An antibody Fv against a Dinoroseobacter aggregation factor core

The target was the aggregation factor core from Dinoroseobacter, possibly a single domain of that protein. Its site spanned strands and loops with a small helical portion, mixing methionines and prolines with charged side chains.

Target sequence: MAIAFEESAPKDRFMIVYTGSCPLGPTEVVVDLDGSDGALVFDVAEGGPGVDVFQPVDVILGAEDIAAISEVKDGDRSVTIRFDRMMPMQHAAFTIDVDDTTGARPTVIAGAEINGAKARVLQAGGGVLEGTFGTDARARVAIPGCLS

Starting Fv: VH: QVQLQQSDAELVKPGASVKISCKASGYTLTDYTMHWAKQKPEQGLEWIGYIRPDKGTTKYNEKFKGKATLTADKSSSTAYMQLNSLTSEDSAVYFCKRSDISHWGQGTTLTVSS VL: DIQMTQSPASLSVSVGETVTITCRASENAGDDVAWYQQKQGKSPQLLVYAADDLADGVPSRFSGSGSGTQYSLKINSLQSEDFGSYYCQHYYYDPLTFGGGTRLEIK

Structure prediction before any mutation:
């Protein structure tokens, strides 16, 4: 599984690609900004009590394939995307604003502030699989191969 | 063996419609998304879109919206692409491919001629 | 849309030579780039995915490289069966687009 972050306007972008060769059952993908170099948080413009699903997330690719997205509050550090199944080469993408909270921003390459954040993949009955975002703003999560 | 068997070459007149089939064997059709591509001589490959056979959901390259319609029949393990209002610009080889990008159909040649 | 500019369009080389084919993406393709080989009258066959991952059963003389907007396919010690057409494709987001292709011919 590969997850990429791209700093963009009007909102930042996350891309999810399942690169394995066999279908997966129910799968959760978690983006966890904790430990990022920018001490990043999710920045939501609006989200009031009593809104059933006020998603600051705008799904720009694969909306038909996403079963649910976790509620994100301003200043939260994680978001969870749930799939009923994942098919090989399935793509999903969403936008959400991400704020650097370190207060000082030198000129850096796009997405370098996410270095150190985690991507996690959770499957029904399985353990947690994890990858770390690098300076290339990508996290790779090794999914056990589907041979035969 | 995983196989994607496409329907035979078609020779059709302008303004007609055609439906190209892609029969899947060696795996369960609903386990993978099915993509379609167009190849014209000298113009290379173009992505048309995909269908998710388990849900029937589709996504199209904007260029092919209204031209192509993708469907799937789980019971026959077959995906279909219908092309409408055919012109000479639609003359090409059309491929189905499984979403894991490693399995392609053999191609279906469409010739639109008056 | 991401456009893939592939070069060269054609190349005439001898068996045993080393060949490099390049693709430039008009914007960041996220390393979501595949390379295909296509023989005359056949369907494309996957060589490389994720920019640098070799597909199963592909000989080690093939390799992919690149990131961001610049990607390459390299063929070391060219064999007679390697002649044909080669295409790059990005699959970063819709629409998926292909490079214009490279026809590799025997000299």
């Amino acid at each position: 599984m590969a997850i990429a972050f791209e700093e963009s306007a009007p909102k930042d972008r996350f891309m999810i690609v399942y690169t394995g060769s066999c279908p997966l059952g129910p799968t959760e993908v978690v983006v966890d900004l904790d430990g990022s170099d920018g001490a990043l948080v999710f920045d939501v413009a609006e989200g009031g009590p009593g809104v059933d699903v006020f998603q600051p997330v705008d799904v720009i690719l694969g909306a038909e394939d996403i079963a649910a997205i976790s509620e994100v509050k301003d200043g939260d550090r994680s978001v969870t995307i749930r799939f009923d199944r994942m098919m090989p080469m399935q793509h999903a993408a969403f936008t959400i604003d991400v704020d650097d909270t370190t207060g000082a921003r030198p000129t850096v390459i796009a997405g370098a502030e996410i270095n150190g954040a985690k991507a996690r993949v959770l499957q029904a009955g399985g353990g947690v699989l994890e990858g770390t975002f690098g300076t290339d703003a990508r996290a790779r999560v090794a999914i056990p191969g589907c041979l035969s | 063996q995983v196989q994607l068997q496409q329907s035979d070459a078609e020779l059709v007149k302008p303004g007609a419609s055609v439906k190209i089939s892609c029969k899947a064997s060696g795996y369960t059709l609903t386990d993978y998304t099915m993509h379609w591509a167009k190849q014209k001589p000298e113009q290379g490959l173009e992505w048309i879109g995909y269908i998710r056979p388990d849900k029937g959901t589709t996504k199209y390259n904007e260029k092919f919206k209204g031209k192509a319609t993708l469907t799937a029949d789980k019971s026959s393990s077959t995906a279909y692409m219908q092309l409408n209002s055919l012109t000479s610009e639609d003359s090409a080889v059309y491929f189905c491919k499984r979403s894991d990008i490693s399995h392609w159909g053999q191609g279906t040649t469409l010739t639109v001629s008056s | 849309d991401i456009q893939m500019t592939q070069s060269p369009a054609s190349l005439s080389v001898s068996v045993g030579e080393t060949v490099t084919i390049t693709c430039r993406a008009s914007e960041n393709a996220g390393d979501d780039v595949a390379w295909y080989q296509q023989k005359q009258g056949k369907s494309p066959q996957l060589l490389v995915y994720a920019a640098d991952d070799l597909a199963d059963g592909v000989p080690s003389r093939f390799s992919g490289s690149g990131s961001g907007t610049q990607y390459s396919l390299k063929i070391n010690s060219l064999q007679s069966e390697d002649f044909g057409s080669y295409y790059c494709q990005h699959y970063y987001y819709d629409p998926l687009t292909f490079g214009g292709g490279t026809r590799l011919e025997i000299k």

All structures and binding outcomes here were computed, not measured. Numbering runs sequentially along each chain; antibody residues are marked VH or VL, and unmarked residues belong to the target. Each design was built on the best so far, the incumbent.

The predicted outcome of VL Asp94Tyr for engagement of the target was an improvement. The CDR-L3 aspartate had rested against Leu61, whereas the tyrosine reached both Leu61 and His91, and VH Lys55 gained a hydrogen bond to the Glu64 backbone. An aromatic ring probably suited the leucine better than a carboxylate did. This design became the incumbent.

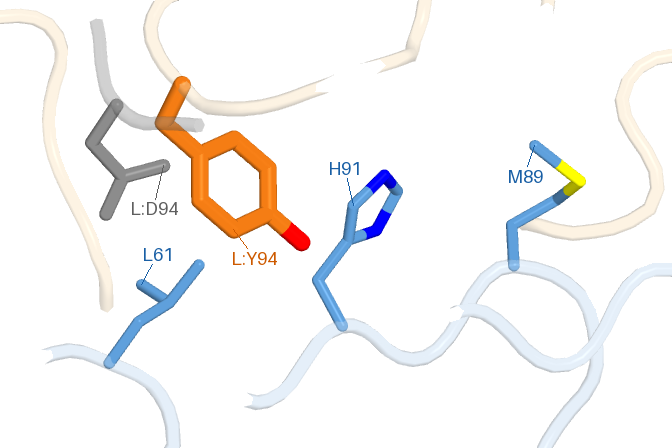
VL Asp94Tyr, with the old side chain gray, the new one orange, and target Leu61, Met89 and His91 blue. Here and below, any dashes link polar atoms that lie close in one sampled model; a bond that most other predictions lack is treated as absent in the text.

Predicted affinity after VL Asp32Asn stood far below that of the incumbent. The CDR-L1 aspartate had only grazed Val17 and Thr19, and the amide grazed Val17 alone. Neighbouring VL Asp31 gained a salt bridge to Arg138, while VH Lys55 lost its backbone hydrogen bond. These changes hardly explained the drop, although VL Asp32 had paired with Arg138 in the starting model, so its charge may have mattered.

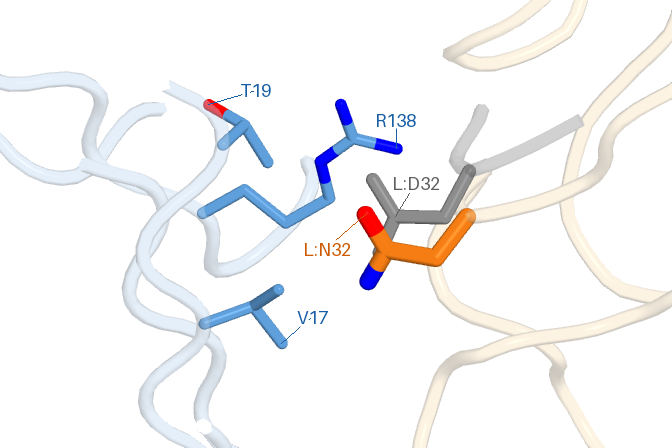
VL Asp32Asn with target Val17, Thr19 and Arg138.

Once VH Asp31Thr was introduced, the modelled interaction weakened sharply. In CDR-H1, the aspartate had lain against Pro23 and formed a salt bridge with Arg85. With threonine, the Fv could not be placed reliably, plausibly because a neutral side chain could not replace that ion pair.

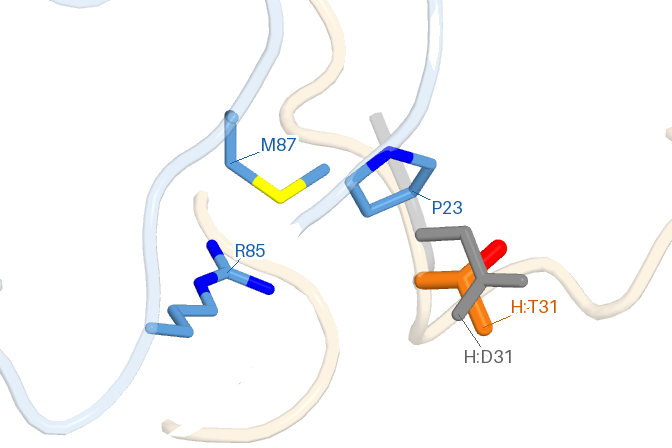
VH Asp31Thr with target Pro23, Arg85 and Met87.

For VH Asp100Pro, the computed outcome was a large loss. This CDR-H3 position traded contact with Pro88 for contact with Met89, and VH Ser99 lost its hydrogen bond to the Pro88 backbone. VH Tyr32 also came away from Pro23, and VL Tyr94 from His91. Proline restricts the backbone and may have distorted this short loop.

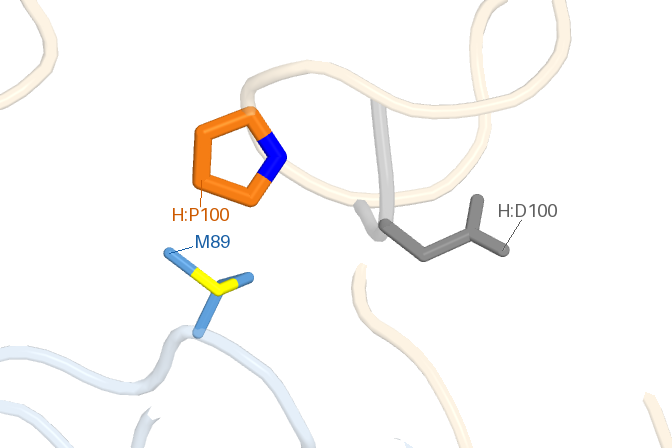
VH Asp100Pro with target Met89, the old binder superposed on the new pose.

Expected affinity after VL Gly30Tyr rose above the incumbent's. The CDR-L1 glycine had merely brushed Arg138 and Arg140; the tyrosine sat against Ala4 and made a backbone hydrogen bond with Arg138. Across the interface, VH Arg52 left Met87 and paired with Glu64, VH Lys55 paired with Asp65, and VH Thr57 hydrogen-bonded to Glu64. The ring may have filled unused space and settled the whole Fv. It was carried forward.

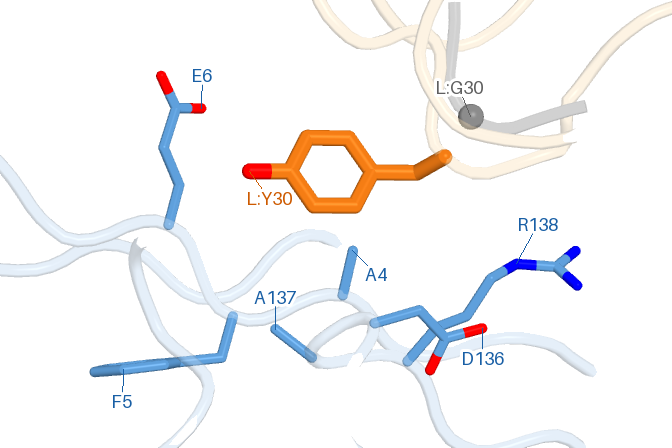
VL Gly30Tyr with target Ala4, Glu6, Asp136 and Arg138.

With VH Thr57Ile + VH Arg98Tyr, the predicted interaction became much weaker. VH Thr57, in CDR-H2, had packed and hydrogen-bonded against Glu64, while VH Arg98, in CDR-H3, had scarcely reached Ser21. No dependable pose emerged. Losing the threonine hydroxyl or disturbing the base of CDR-H3 could each have been responsible.

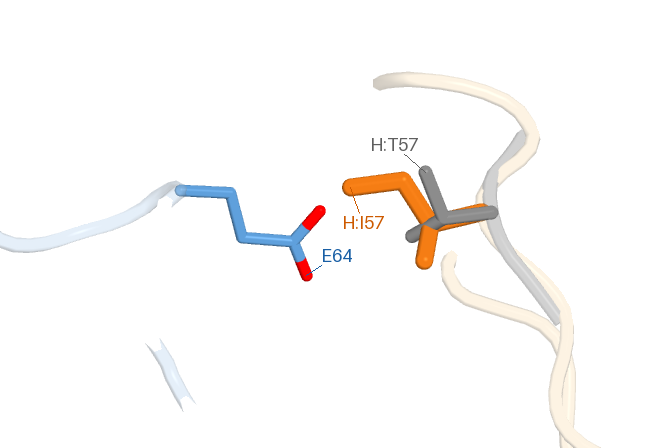
VH Thr57Ile with target Glu64, the variant superposed on the earlier pose.

The result of VH Ser99Thr + VL Asp53Glu was a heavy loss in modelled engagement. The CDR-H3 serine had bonded to the Pro88 backbone and touched Met89, and the CDR-L2 aspartate had paired with Arg140. Both replacements preserved the functional group, yet the binding mode became uncertain, suggesting little room for extra bulk at one position or both.

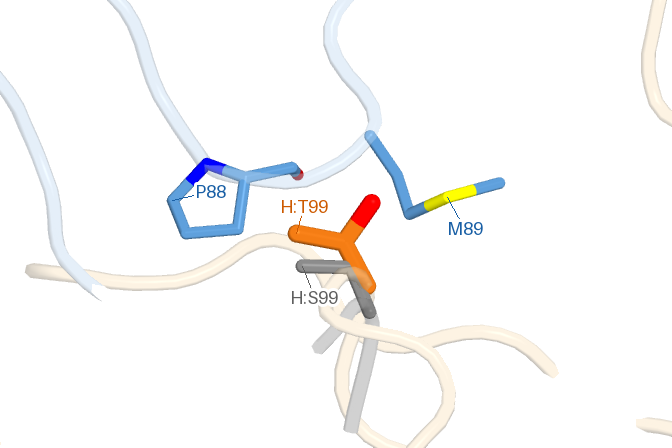
VH Ser99Thr with target Pro88 and Met89, the variant superposed on the earlier pose.

Computed affinity after VH Asp100Glu fell far below the incumbent's. The aspartate had made only glancing contact with Ser21, Pro88 and Met89, which did not explain why glutamate left no convincing pose. Since proline had also fared badly here, the short aspartate may have supported the shape of CDR-H3.

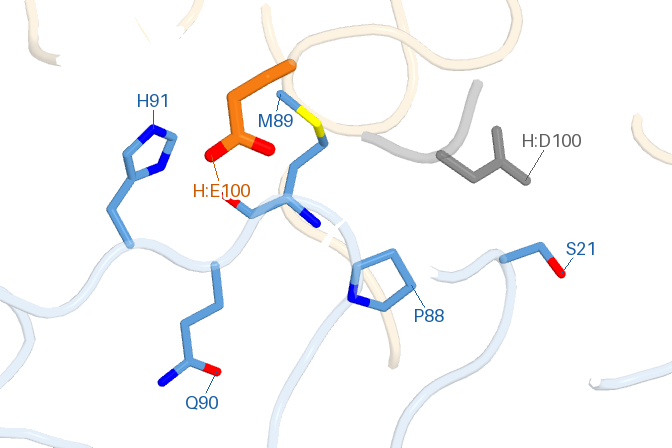
VH Asp100Glu with target Ser21, Pro88, Met89 and His91, the variant superposed on the earlier pose.

When VH Asp31Met + VH Asp54Val went in, the predicted interaction weakened greatly. These aspartates, from CDR-H1 and CDR-H2, had both formed salt bridges with Arg85. Hydrophobic replacements offered that arginine no countercharge, a likely reason the complex could not be modelled with confidence, though their separate effects were unresolved.

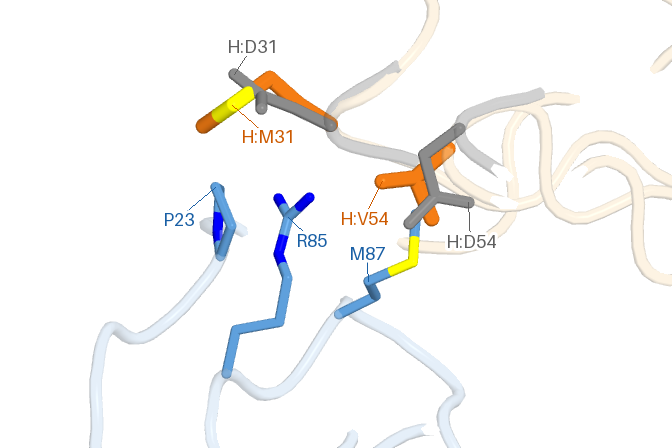
VH Asp31Met + VH Asp54Val with target Pro23, Arg85 and Met87, the variant superposed on the earlier pose.

The modelled outcome of VH Asp31Glu + VH Arg52Ser was a large loss. The aspartate had engaged Pro23 and Arg85, and the CDR-H2 arginine had bridged Glu64 and Asp65. The Fv now shifted: the glutamate made a backbone hydrogen bond with Thr80, the serine bonded to Arg82, and VH Thr57 lost its bond to Glu64. The new contacts apparently could not compensate for the salt bridges.

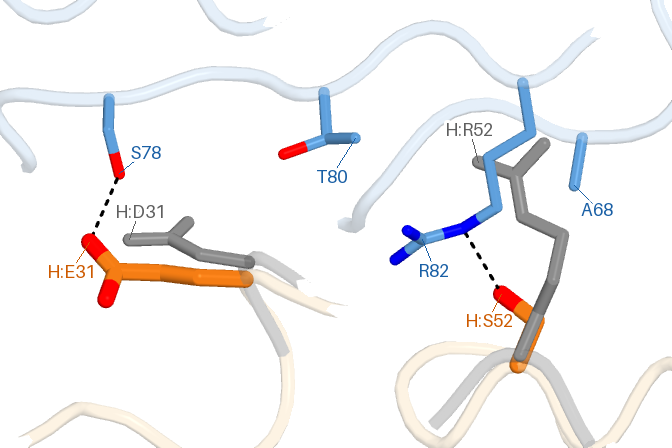
VH Asp31Glu + VH Arg52Ser with target Ala68, Ser78, Thr80 and Arg82, the old binder superposed on the new pose.

Predicted affinity after VH Arg52Leu lay far beneath that of the incumbent. Leucine could not reproduce the arginine's salt bridges to Glu64 and Asp65, and no trustworthy pose remained. As a lone replacement, it argued that this acidic helical patch favored a positive partner.

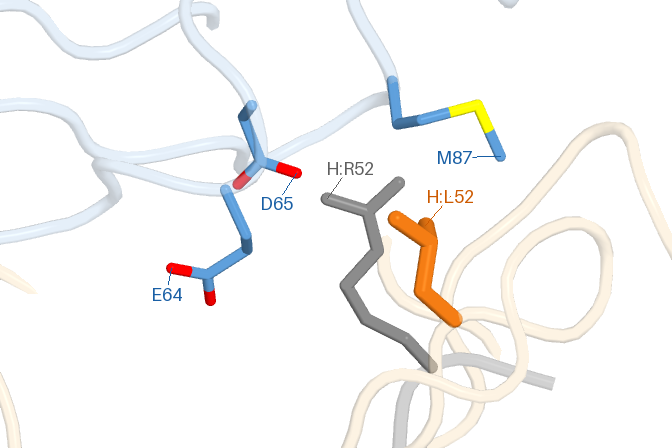
VH Arg52Leu with target Glu64, Asp65 and Met87.

Once VL Tyr92Leu was in place, the computed interaction weakened severely. The CDR-L3 tyrosine had covered Ala4 and Met15 and hydrogen-bonded to Glu6; leucine made only a backbone hydrogen bond with His91. Packing against Arg138 passed from VL Asp31 to VL Tyr30, and the salt bridges from VH Arg52 to Glu64 and VH Lys55 to Asp65 disappeared. Leucine presumably lacked the reach and hydroxyl this spot needed.

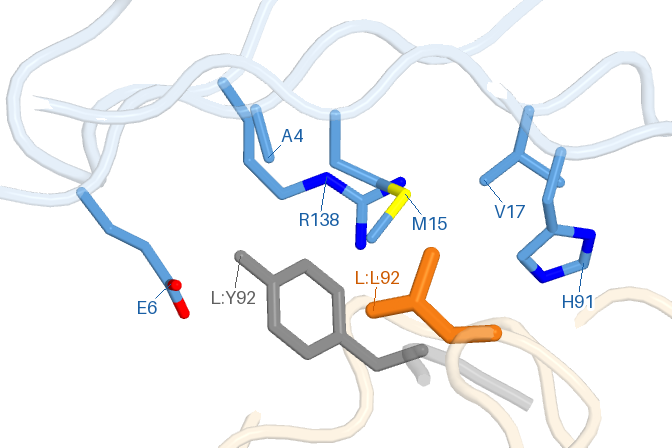
VL Tyr92Leu with target Ala4, Glu6, Met15 and His91.

VL Tyr91Arg brought a large loss in predicted engagement. This CDR-L3 position kept Met89 and its backbone bond with His91, and now packed against that histidine, but gave up Val17 and Thr19. Despite new contacts elsewhere, including VH Tyr50 to Glu64, VH Arg52 lost its bridge to Glu64 and VH Lys55 released Glu64 and Asp65. A flexible cation was probably a poor substitute for a ring on this largely nonpolar surface.

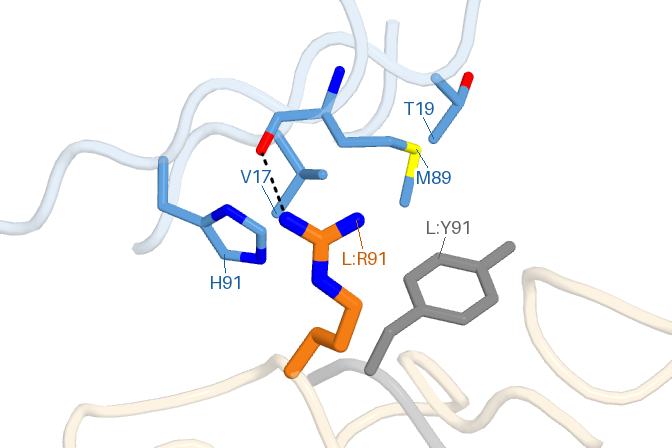
VL Tyr91Arg with target Val17, Thr19, Met89 and His91.

Modelled affinity after VH Ile101Phe + VL Tyr93Asn stood above the incumbent's. In CDR-H3, phenylalanine reached Met89, where isoleucine had held no steady contact. In CDR-L3, asparagine kept the tyrosine's contact with Met15 but not Leu61. Aromatic rings pack well against methionine, which may explain the gain, but neither replacement was tested alone. Both were kept.

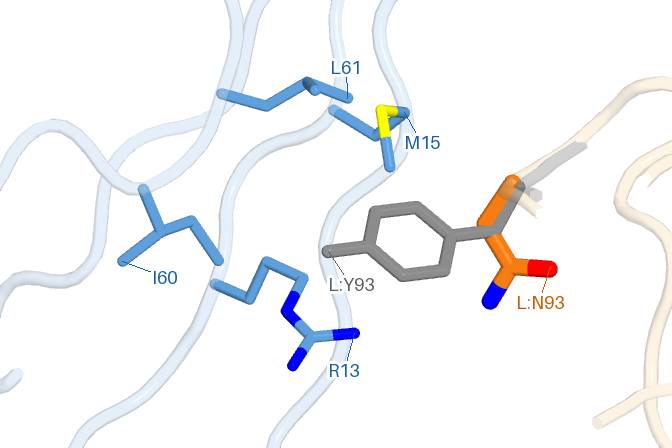
VL Tyr93Asn with target Arg13, Met15, Ile60 and Leu61.

On introducing VH Asp31Met + VL Asp31Glu, the predicted interaction weakened drastically. VH Asp31 had held Pro23 and Arg85, while VL Asp31, in CDR-L1, had paired with Arg138 and Arg140 despite lying near the like-charged Asp136. The variant had no reliable placement. Every design replacing VH Asp31 had fared badly, which cast suspicion there without clearing the longer VL acid.

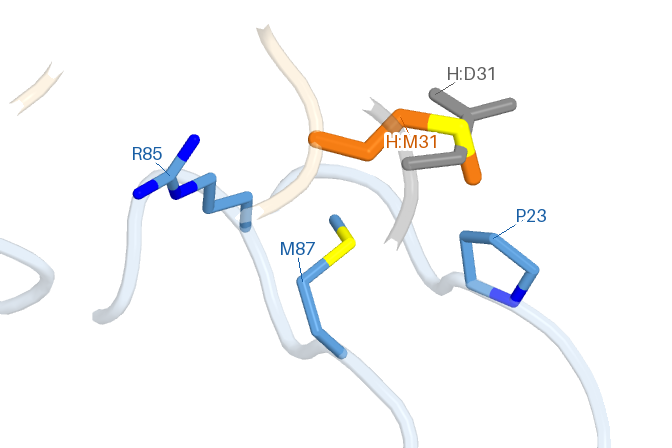
VH Asp31Met with target Pro23, Arg85 and Met87.

The best design overall carried VH Ile101Phe + VL Gly30Tyr + VL Tyr93Asn + VL Asp94Tyr. Its interface was confidently modelled, and its predicted binding was far better than that of the starting Fv.

Final Fv: VH: QVQLQQSDAELVKPGASVKISCKASGYTLTDYTMHWAKQKPEQGLEWIGYIRPDKGTTKYNEKFKGKATLTADKSSSTAYMQLNSLTSEDSAVYFCKRSDFSHWGQGTTLTVSS VL: DIQMTQSPASLSVSVGETVTITCRASENAYDDVAWYQQKQGKSPQLLVYAADDLADGVPSRFSGSGSGTQYSLKINSLQSEDFGSYYCQHYYNYPLTFGGGTRLEIK

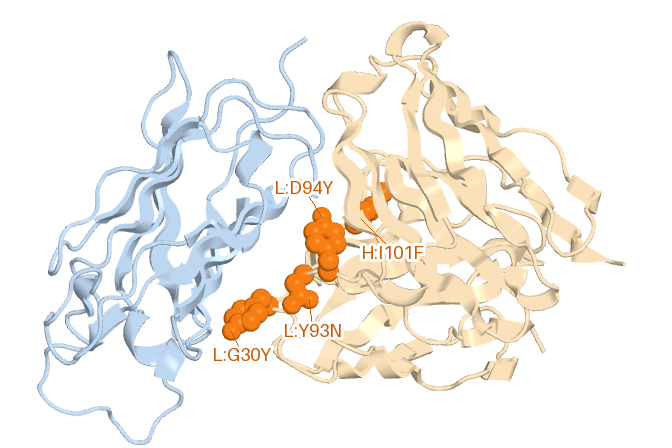
The final complex, with the target pale blue, the Fv pale orange, and side chains that differ from the start as orange spheres.

Taken together, the predictions favored aromatic packing surrounded by matched charges. They favored aspartates at VH 31 and VH 54 facing Arg85, and at VL 31, VL 32, VL 52 and VL 53 facing Arg138 and Arg140. Glu64 and Asp65 were best met by the positive VH Arg52 and VH Lys55, with the hydroxyl of VH Thr57 alongside. Tyrosines at VL 30, VL 91, VL 92 and VL 94 suited the strands, VH Tyr32 covered Pro23 and Pro88, and VH Phe101 against Met89 was favored in company with VL Asn93. The models argued against removing the paired charges, exchanging VL Tyr91 or VL Tyr92 for nonaromatic residues, or disturbing the small polar VH Ser99 and VH Asp100, where even glutamate for aspartate carried a large predicted cost.